# Redesigning an antibody against a GYD domain protein

The target was a GYD domain-containing protein, represented here by a sequence that may be just one domain of it.

Target sequence: MPTVIGHHNITKDSKHWLSSPKRKELFGSLGITNIRTFVDPQNPKRVAVMMDVPDMDKMAALMQSKAAADAMAHDGVVPESLVILVEAKA

The site was a largely helical surface bordered by loops, and the binder was an antibody Fv, made of a heavy-chain and a light-chain variable domain.

Starting design: VH: QITLKESGPTLVKPTQTLTLTCTVSGFDSSYVFDNWIRQPPGKALEWLGVITNKDIISYNAAFMSRLTITKDNSKNQVVLTMNNMDPVDTATYYCAREVYVEDDTGVTYWGQGTLVTVSS VL: DIQMTQSPSSLSASVGDRVTITCKASQDIFRYVAWYQQKPGKAPKLLIYDADKLNTGVPDRFSGSGYGTDFTFTISSLQPEDIATYFCQQEFGITHTFGQGTKLEIK

The site took in the target's stretch from Leu62 to Pro79, a helical patch around Glu25, and the loop carrying Thr11 and Lys12. Residues are numbered sequentially along each chain, without an antibody numbering scheme. Every structure and outcome here came from prediction rather than measurement. Each trial was compared with the parent sequence, meaning the best design up to that point.

## Trial 1: Heavy-chain Val101→Trp/Glu102→Arg and light-chain Phe30→Tyr/Arg31→Tyr

This variant's predicted grip on the target was far looser than before. Heavy-chain Glu102 had hydrogen-bonded to target Thr11 and rested against Lys12, while heavy-chain Val101 only grazed the target. Light-chain Phe30 had lain against target Glu25 and Ser29, and light-chain Arg31 had formed a salt bridge with that glutamate.

The variant could not be placed reliably. Putting arginine near a lysine and removing a salt bridge were both plausible costs, but neither was tested alone. The parent sequence stayed.

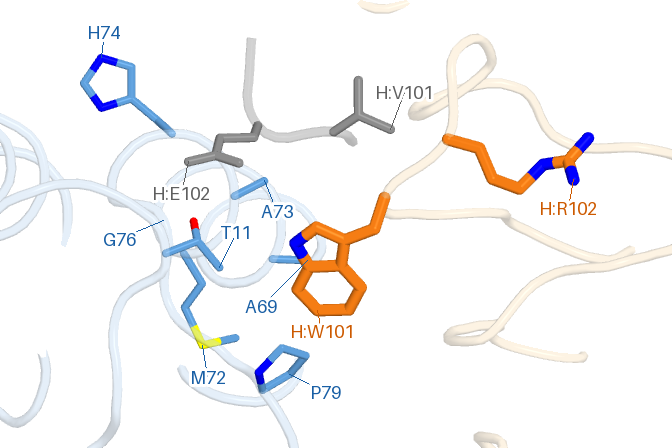
Heavy-chain Val101→Trp/Glu102→Arg near target Thr11, Ala73 and His74, with old side chains in gray, new ones in orange and target residues in blue. Throughout, dashed lines are the polar contacts of just the one model drawn; some don't hold up in repeat predictions, and the text doesn't count them.

## Trial 2: Heavy-chain Glu98→Gln

With heavy-chain Glu98→Gln, the binder was predicted to bind far less avidly. The glutamate, in CDR-H3, had formed a salt bridge with target Lys66. Glutamine has nearly the same shape but no charge, and the variant found no dependable pose. This suggested that negative charge near the lysine mattered.

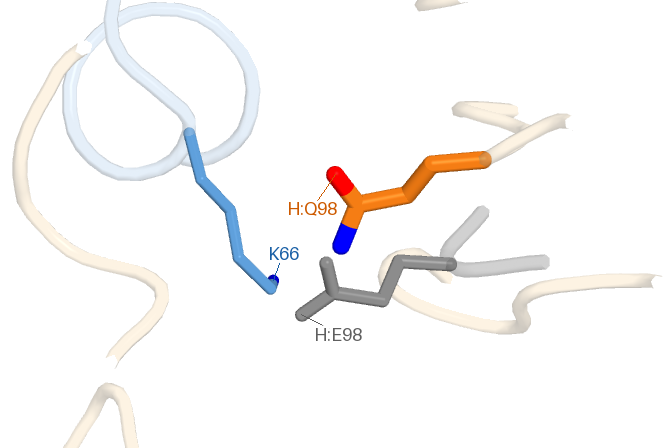
Heavy-chain Glu98→Gln beside target Lys66.

## Trial 3: Heavy-chain Ile56→Leu

In the heavy-chain Ile56→Leu variant, the modelled interaction was weakened. This CDR-H2 isoleucine had leaned on target Gln64. Leucine branches farther from the backbone and may have fitted less well, though the new structure was too uncertain to tell.

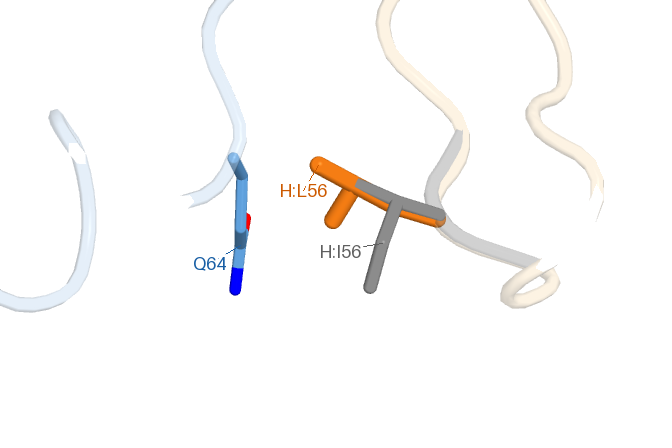
Heavy-chain Ile56→Leu beside target Gln64, with the variant overlaid on the earlier pose.

## Trial 4: Heavy-chain Ile56→Thr/Glu102→Ala and light-chain Phe92→Leu/Ile94→Leu

This variant's computed affinity sank far below that of the parent sequence. Light-chain Phe92 had nestled against target Leu62 and Ala67, with light-chain Ile94 skimming the surface nearby. The heavy-chain changes shortened the side chain facing target Gln64 and removed the one bonded to target Thr11. No trustworthy pose emerged, and the blame could not be divided.

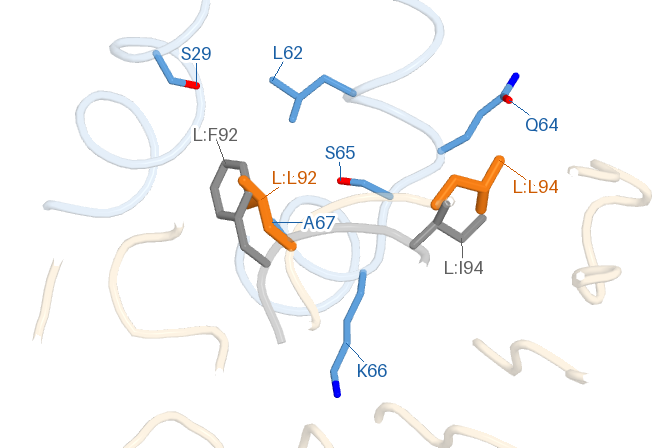
Light-chain Phe92→Leu/Ile94→Leu near target Leu62, Gln64, Lys66 and Ala67.

## Trial 5: Light-chain Phe92→Gly

The light-chain Phe92→Gly variant's predicted grip was much looser. Besides covering target Leu62 and Ala67, this CDR-L3 residue had made a backbone-to-backbone hydrogen bond with Ala67. Glycine removed the ring and probably made the loop more flexible, so both packing and bonding may have suffered. The new contacts could not be resolved.

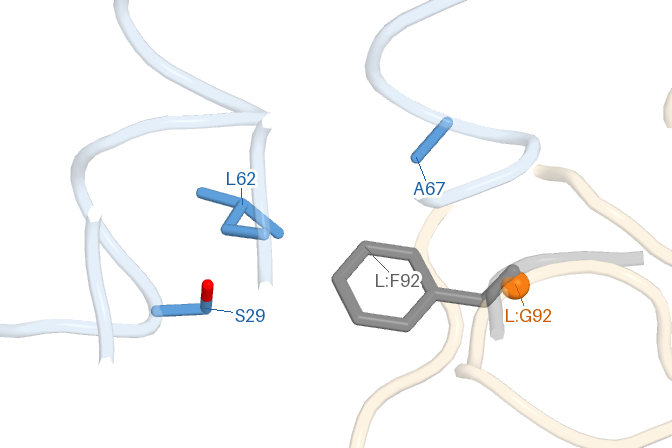
Light-chain Phe92→Gly overlaid on the earlier pose, near target Ser29, Leu62 and Ala67.

## Trial 6: Light-chain Ile94→Glu

With light-chain Ile94→Glu, the binder was expected to bind less avidly. The isoleucine had only brushed target Gln64, Ser65 and Lys66, and the variant's placement was uncertain, so contacts did not explain the loss. Simply adding an acid near that lysine did not help, and the starting design remained the parent sequence.

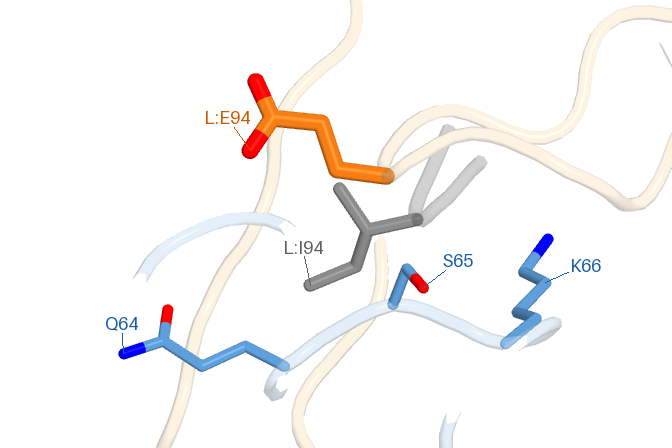
Light-chain Ile94→Glu overlaid on the earlier pose, beside target Gln64, Ser65 and Lys66.

## Trial 7: Light-chain Glu91→Met

In the light-chain Glu91→Met variant, the predicted interaction was greatly strengthened. The CDR-L3 glutamate had hardly reached target Lys66 and Ala67, whereas methionine settled against Lys66. Lysine has a long hydrocarbon stem, which a flexible nonpolar side chain probably suited better than an acid that made no salt bridge to it.

Elsewhere, heavy-chain Ser30 met target Pro79, and heavy-chain Glu102 gained a hydrogen bond to target His16 and contact with His74. Light-chain His96 lost its hydrogen bond to target Lys66. This variant became the parent sequence.

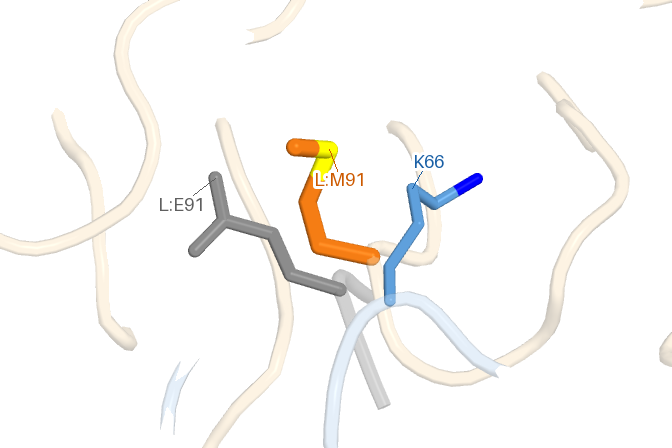
Light-chain Glu91→Met beside target Lys66.

## Trial 8: Heavy-chain Tyr31→Asn

The heavy-chain Tyr31→Asn variant's predicted affinity fell far below the parent sequence's. This CDR-H1 tyrosine had spread across target Ala69, Met72, Ala73 and Pro79 and hydrogen-bonded to the backbone of Val77. Asparagine was probably too short and polar to cover that hydrophobic patch, and no convincing pose was found.

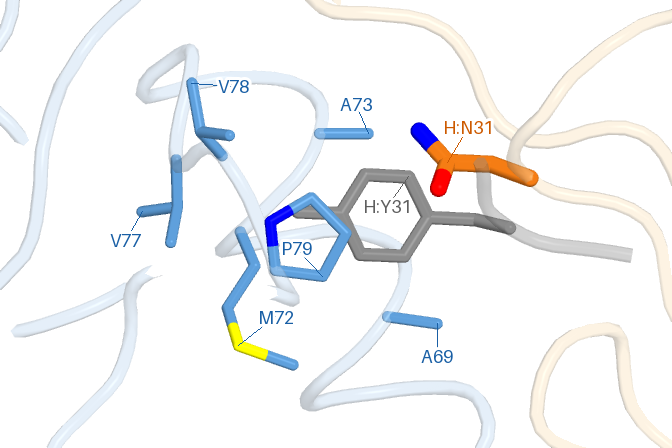
Heavy-chain Tyr31→Asn overlaid on the earlier pose, among target Ala69, Met72, Ala73, Val77 and Pro79.

## Trial 9: Heavy-chain Phe33→Thr/Thr105→Ile/Gly106→Ile and light-chain Phe92→Tyr

This variant's modelled grip was far looser than before. Heavy-chain Phe33 had covered target Ser65, Lys66 and Ala69, and heavy-chain Thr105 had hydrogen-bonded to target Asp70. Heavy-chain Gly106 had made no lasting contact, while light-chain Phe92 held the target backbone at Lys66 and Ala67.

Losing the heavy-chain ring or hydroxyl could have hurt, as could crowding CDR-H3. With the changes combined and the pose unresolved, none could be singled out.

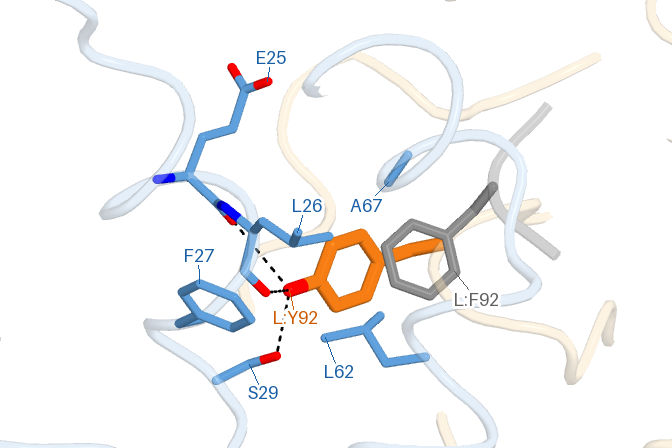
Light-chain Phe92→Tyr near target Leu26, Ser29, Leu62 and Ala67.

## Trial 10: Heavy-chain Phe33→Trp/Lys54→Met/Thr105→Leu and light-chain Tyr32→Ile

With these changes, the binder was predicted to bind much less avidly. Heavy-chain Thr105 and light-chain Tyr32 had both hydrogen-bonded to target Asp70, and their nonpolar replacements may have left that acid poorly satisfied. Tryptophan also added bulk where heavy-chain Phe33 already met the target, while heavy-chain Lys54 had only skimmed target Pro79 and Glu80. There was no reliable structure to separate these effects.

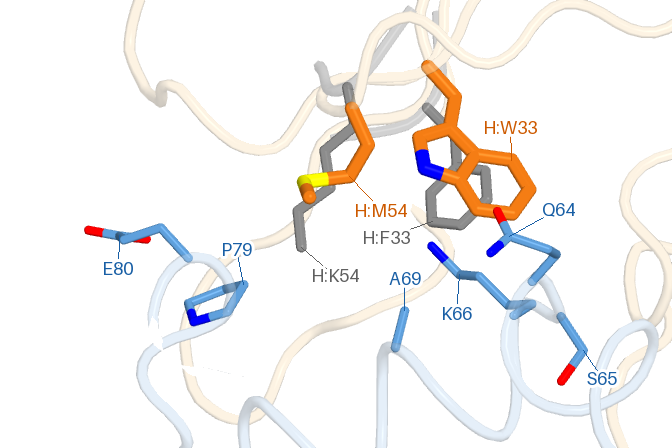
Heavy-chain Phe33→Trp/Lys54→Met near target Ser65, Lys66, Ala69, Pro79 and Glu80.

## Trial 11: Heavy-chain Ser30→Lys

In the heavy-chain Ser30→Lys variant, the computed interaction was greatly weakened. Serine had sat against target Pro79, but lysine found no stable partner. Heavy-chain Tyr31 lost touch with target Ala69, and heavy-chain Glu102 lost its salt bridge to target Lys12 and hydrogen bond to His16.

New light-chain contacts with target Ala61, Leu62 and Ser65 did not compensate. The long, charged side chain apparently disturbed more than its own corner.

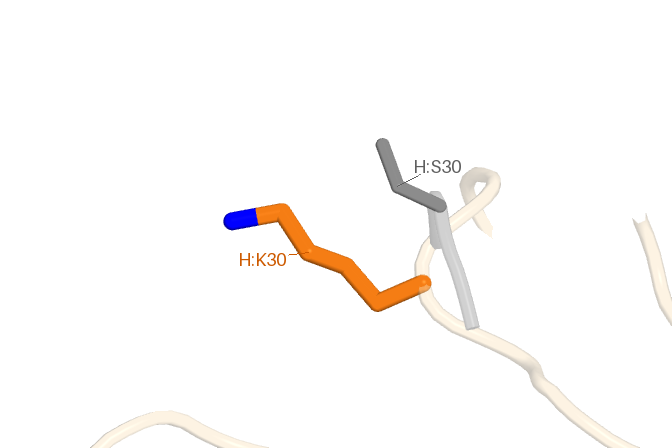
Heavy-chain Ser30→Lys, with the old binder overlaid on the new pose and no target residue near enough to draw.

## Trial 12: Heavy-chain Glu98→Asp and light-chain Phe30→Leu/Phe92→Tyr/Ile94→Leu

This variant's predicted affinity rose above that of the parent sequence. Light-chain Leu30 lay against target Glu25 and Leu26, trading Ser29 for a more hydrophobic neighbour. Light-chain Tyr92 kept the backbone hydrogen bonds and also reached target Leu62. Heavy-chain Asp98 retained the charge but lost the salt bridge, only grazing target Lys66, and light-chain Leu94 eased away from target Gln64.

CDR-H3 also changed partners. Heavy-chain Glu102 moved from target His16 and His74 to Thr11 and Gly76, heavy-chain Asp103 gained a salt bridge with target Lys12, and heavy-chain Thr105 released target Asp70. No single change could take the credit, and all were carried into the new parent sequence.

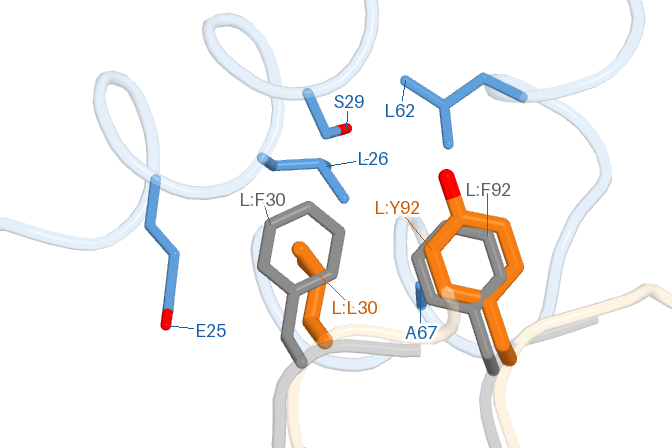
Light-chain Phe30→Leu/Phe92→Tyr near target Glu25, Leu26, Ser29, Leu62 and Ala67.

## Trial 13: Heavy-chain Ser30→Tyr/Tyr100→Lys and light-chain Arg31→Asp/Thr95→Arg

This variant's predicted grip was far looser. Heavy-chain Tyr100 had rested on target Lys66, Ala69 and Asp70, and light-chain Arg31 had paired with target Glu25. Their replacements risked repulsion from Lys66 and Glu25, respectively. Light-chain Thr95, whose backbone bonded to target Lys66, also became positive, and heavy-chain Ser30 grew bulky beside target Pro79. Any of these could have contributed, and the pose was left undetermined.

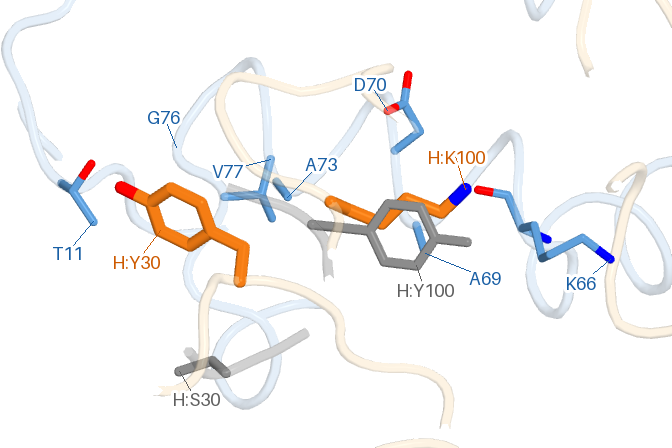
Heavy-chain Ser30→Tyr/Tyr100→Lys overlaid on the earlier pose, near target Lys66, Ala69, Asp70 and Val77.

## Trial 14: Heavy-chain Glu102→Ala

With heavy-chain Glu102→Ala, the binder was expected to bind far less avidly. Glutamate had hydrogen-bonded to target Thr11 and touched Lys12 and Gly76. Alanine instead met target Ala69 as the binder shifted.

Light-chain Asp50 gained a salt bridge with target Lys66, but heavy-chain Ser30 left target Pro79, and heavy-chain Tyr31 left target Met72 and Ala73. The glutamate thus seemed to help hold the whole binder in register.

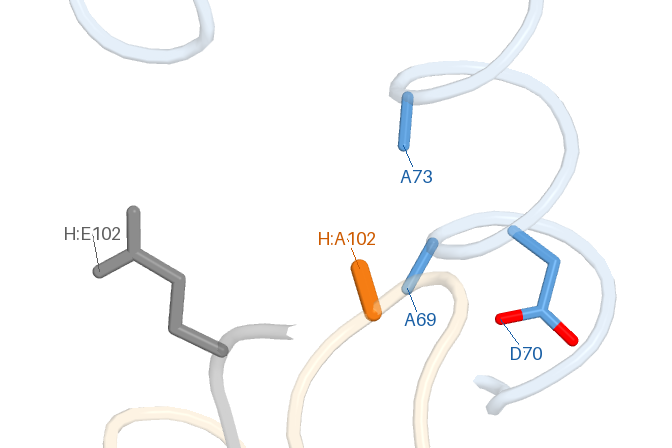
Heavy-chain Glu102→Ala near target Ala69, Asp70 and Ala73, with the old binder overlaid on the new pose.

## Trial 15: Heavy-chain Ser30→Pro

In the heavy-chain Ser30→Pro variant, the modelled interaction was sharply weakened. Proline touched target Pro79 just as serine had, so the contacts offered no explanation. Its rigid backbone may have suited CDR-H1 poorly, and the change was not kept.

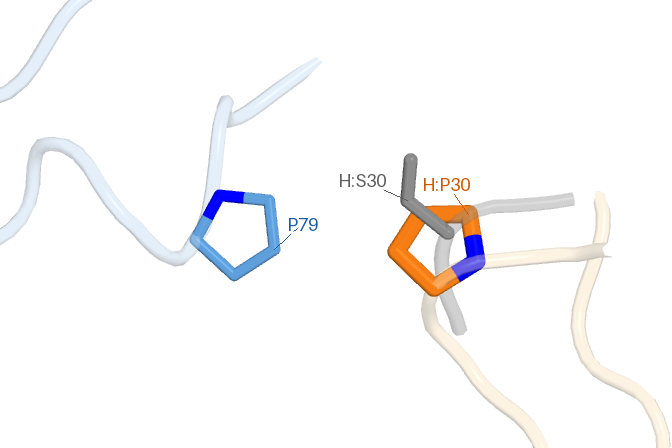
Heavy-chain Ser30→Pro beside target Pro79.

## The final design

The best design came from trial 12 and was predicted to bind far better than the start. It carried heavy-chain Glu98→Asp and light-chain Phe30→Leu/Glu91→Met/Phe92→Tyr/Ile94→Leu.

Final design: VH: QITLKESGPTLVKPTQTLTLTCTVSGFDSSYVFDNWIRQPPGKALEWLGVITNKDIISYNAAFMSRLTITKDNSKNQVVLTMNNMDPVDTATYYCARDVYVEDDTGVTYWGQGTLVTVSS VL: DIQMTQSPSSLSASVGDRVTITCKASQDILRYVAWYQQKPGKAPKLLIYDADKLNTGVPDRFSGSGYGTDFTFTISSLQPEDIATYFCQQMYGLTHTFGQGTKLEIK

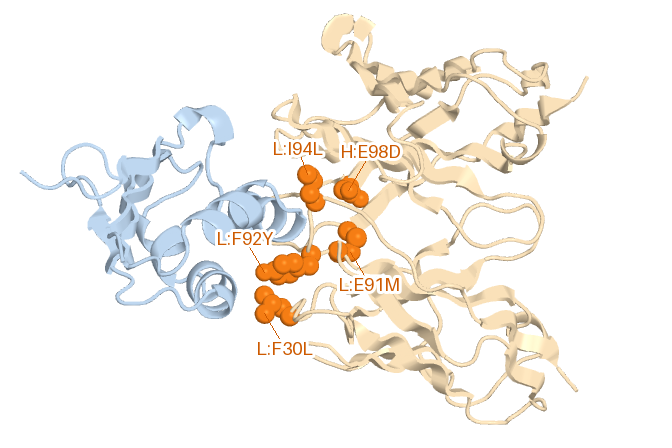
The final complex, with the target in pale blue, the binder in pale orange and side chains that differ from the start as orange spheres.

## What this target wants from a binder

The predictions favored surrounding target Lys66 with nonpolar and aromatic side chains: light-chain Met91, the only change to help on its own, along with heavy-chain Phe33 and Tyr100. The CDR-L3 backbone supplied hydrogen bonds. An acid seemed preferred at heavy-chain position 98, even without a direct salt bridge.

They also favored rings on the hydrophobic patches, with heavy-chain Tyr31 over target Met72 and Ala73, and phenylalanine or tyrosine at light-chain position 92 against target Leu62 and Ala67. Polar contacts completed the interface. Heavy-chain Glu102 and Asp103 faced target Thr11 and Lys12, light-chain Arg31 paired with target Glu25, and light-chain Tyr32 bonded to target Asp70, though only Glu102 among these was tested alone.

The predictions argued against shrinking those rings, neutralizing the acids at heavy-chain positions 98 and 102, or replacing heavy-chain Ser30 with a long or rigid residue. Leucine at heavy-chain position 56 and glutamate at light-chain position 94 carried smaller predicted costs.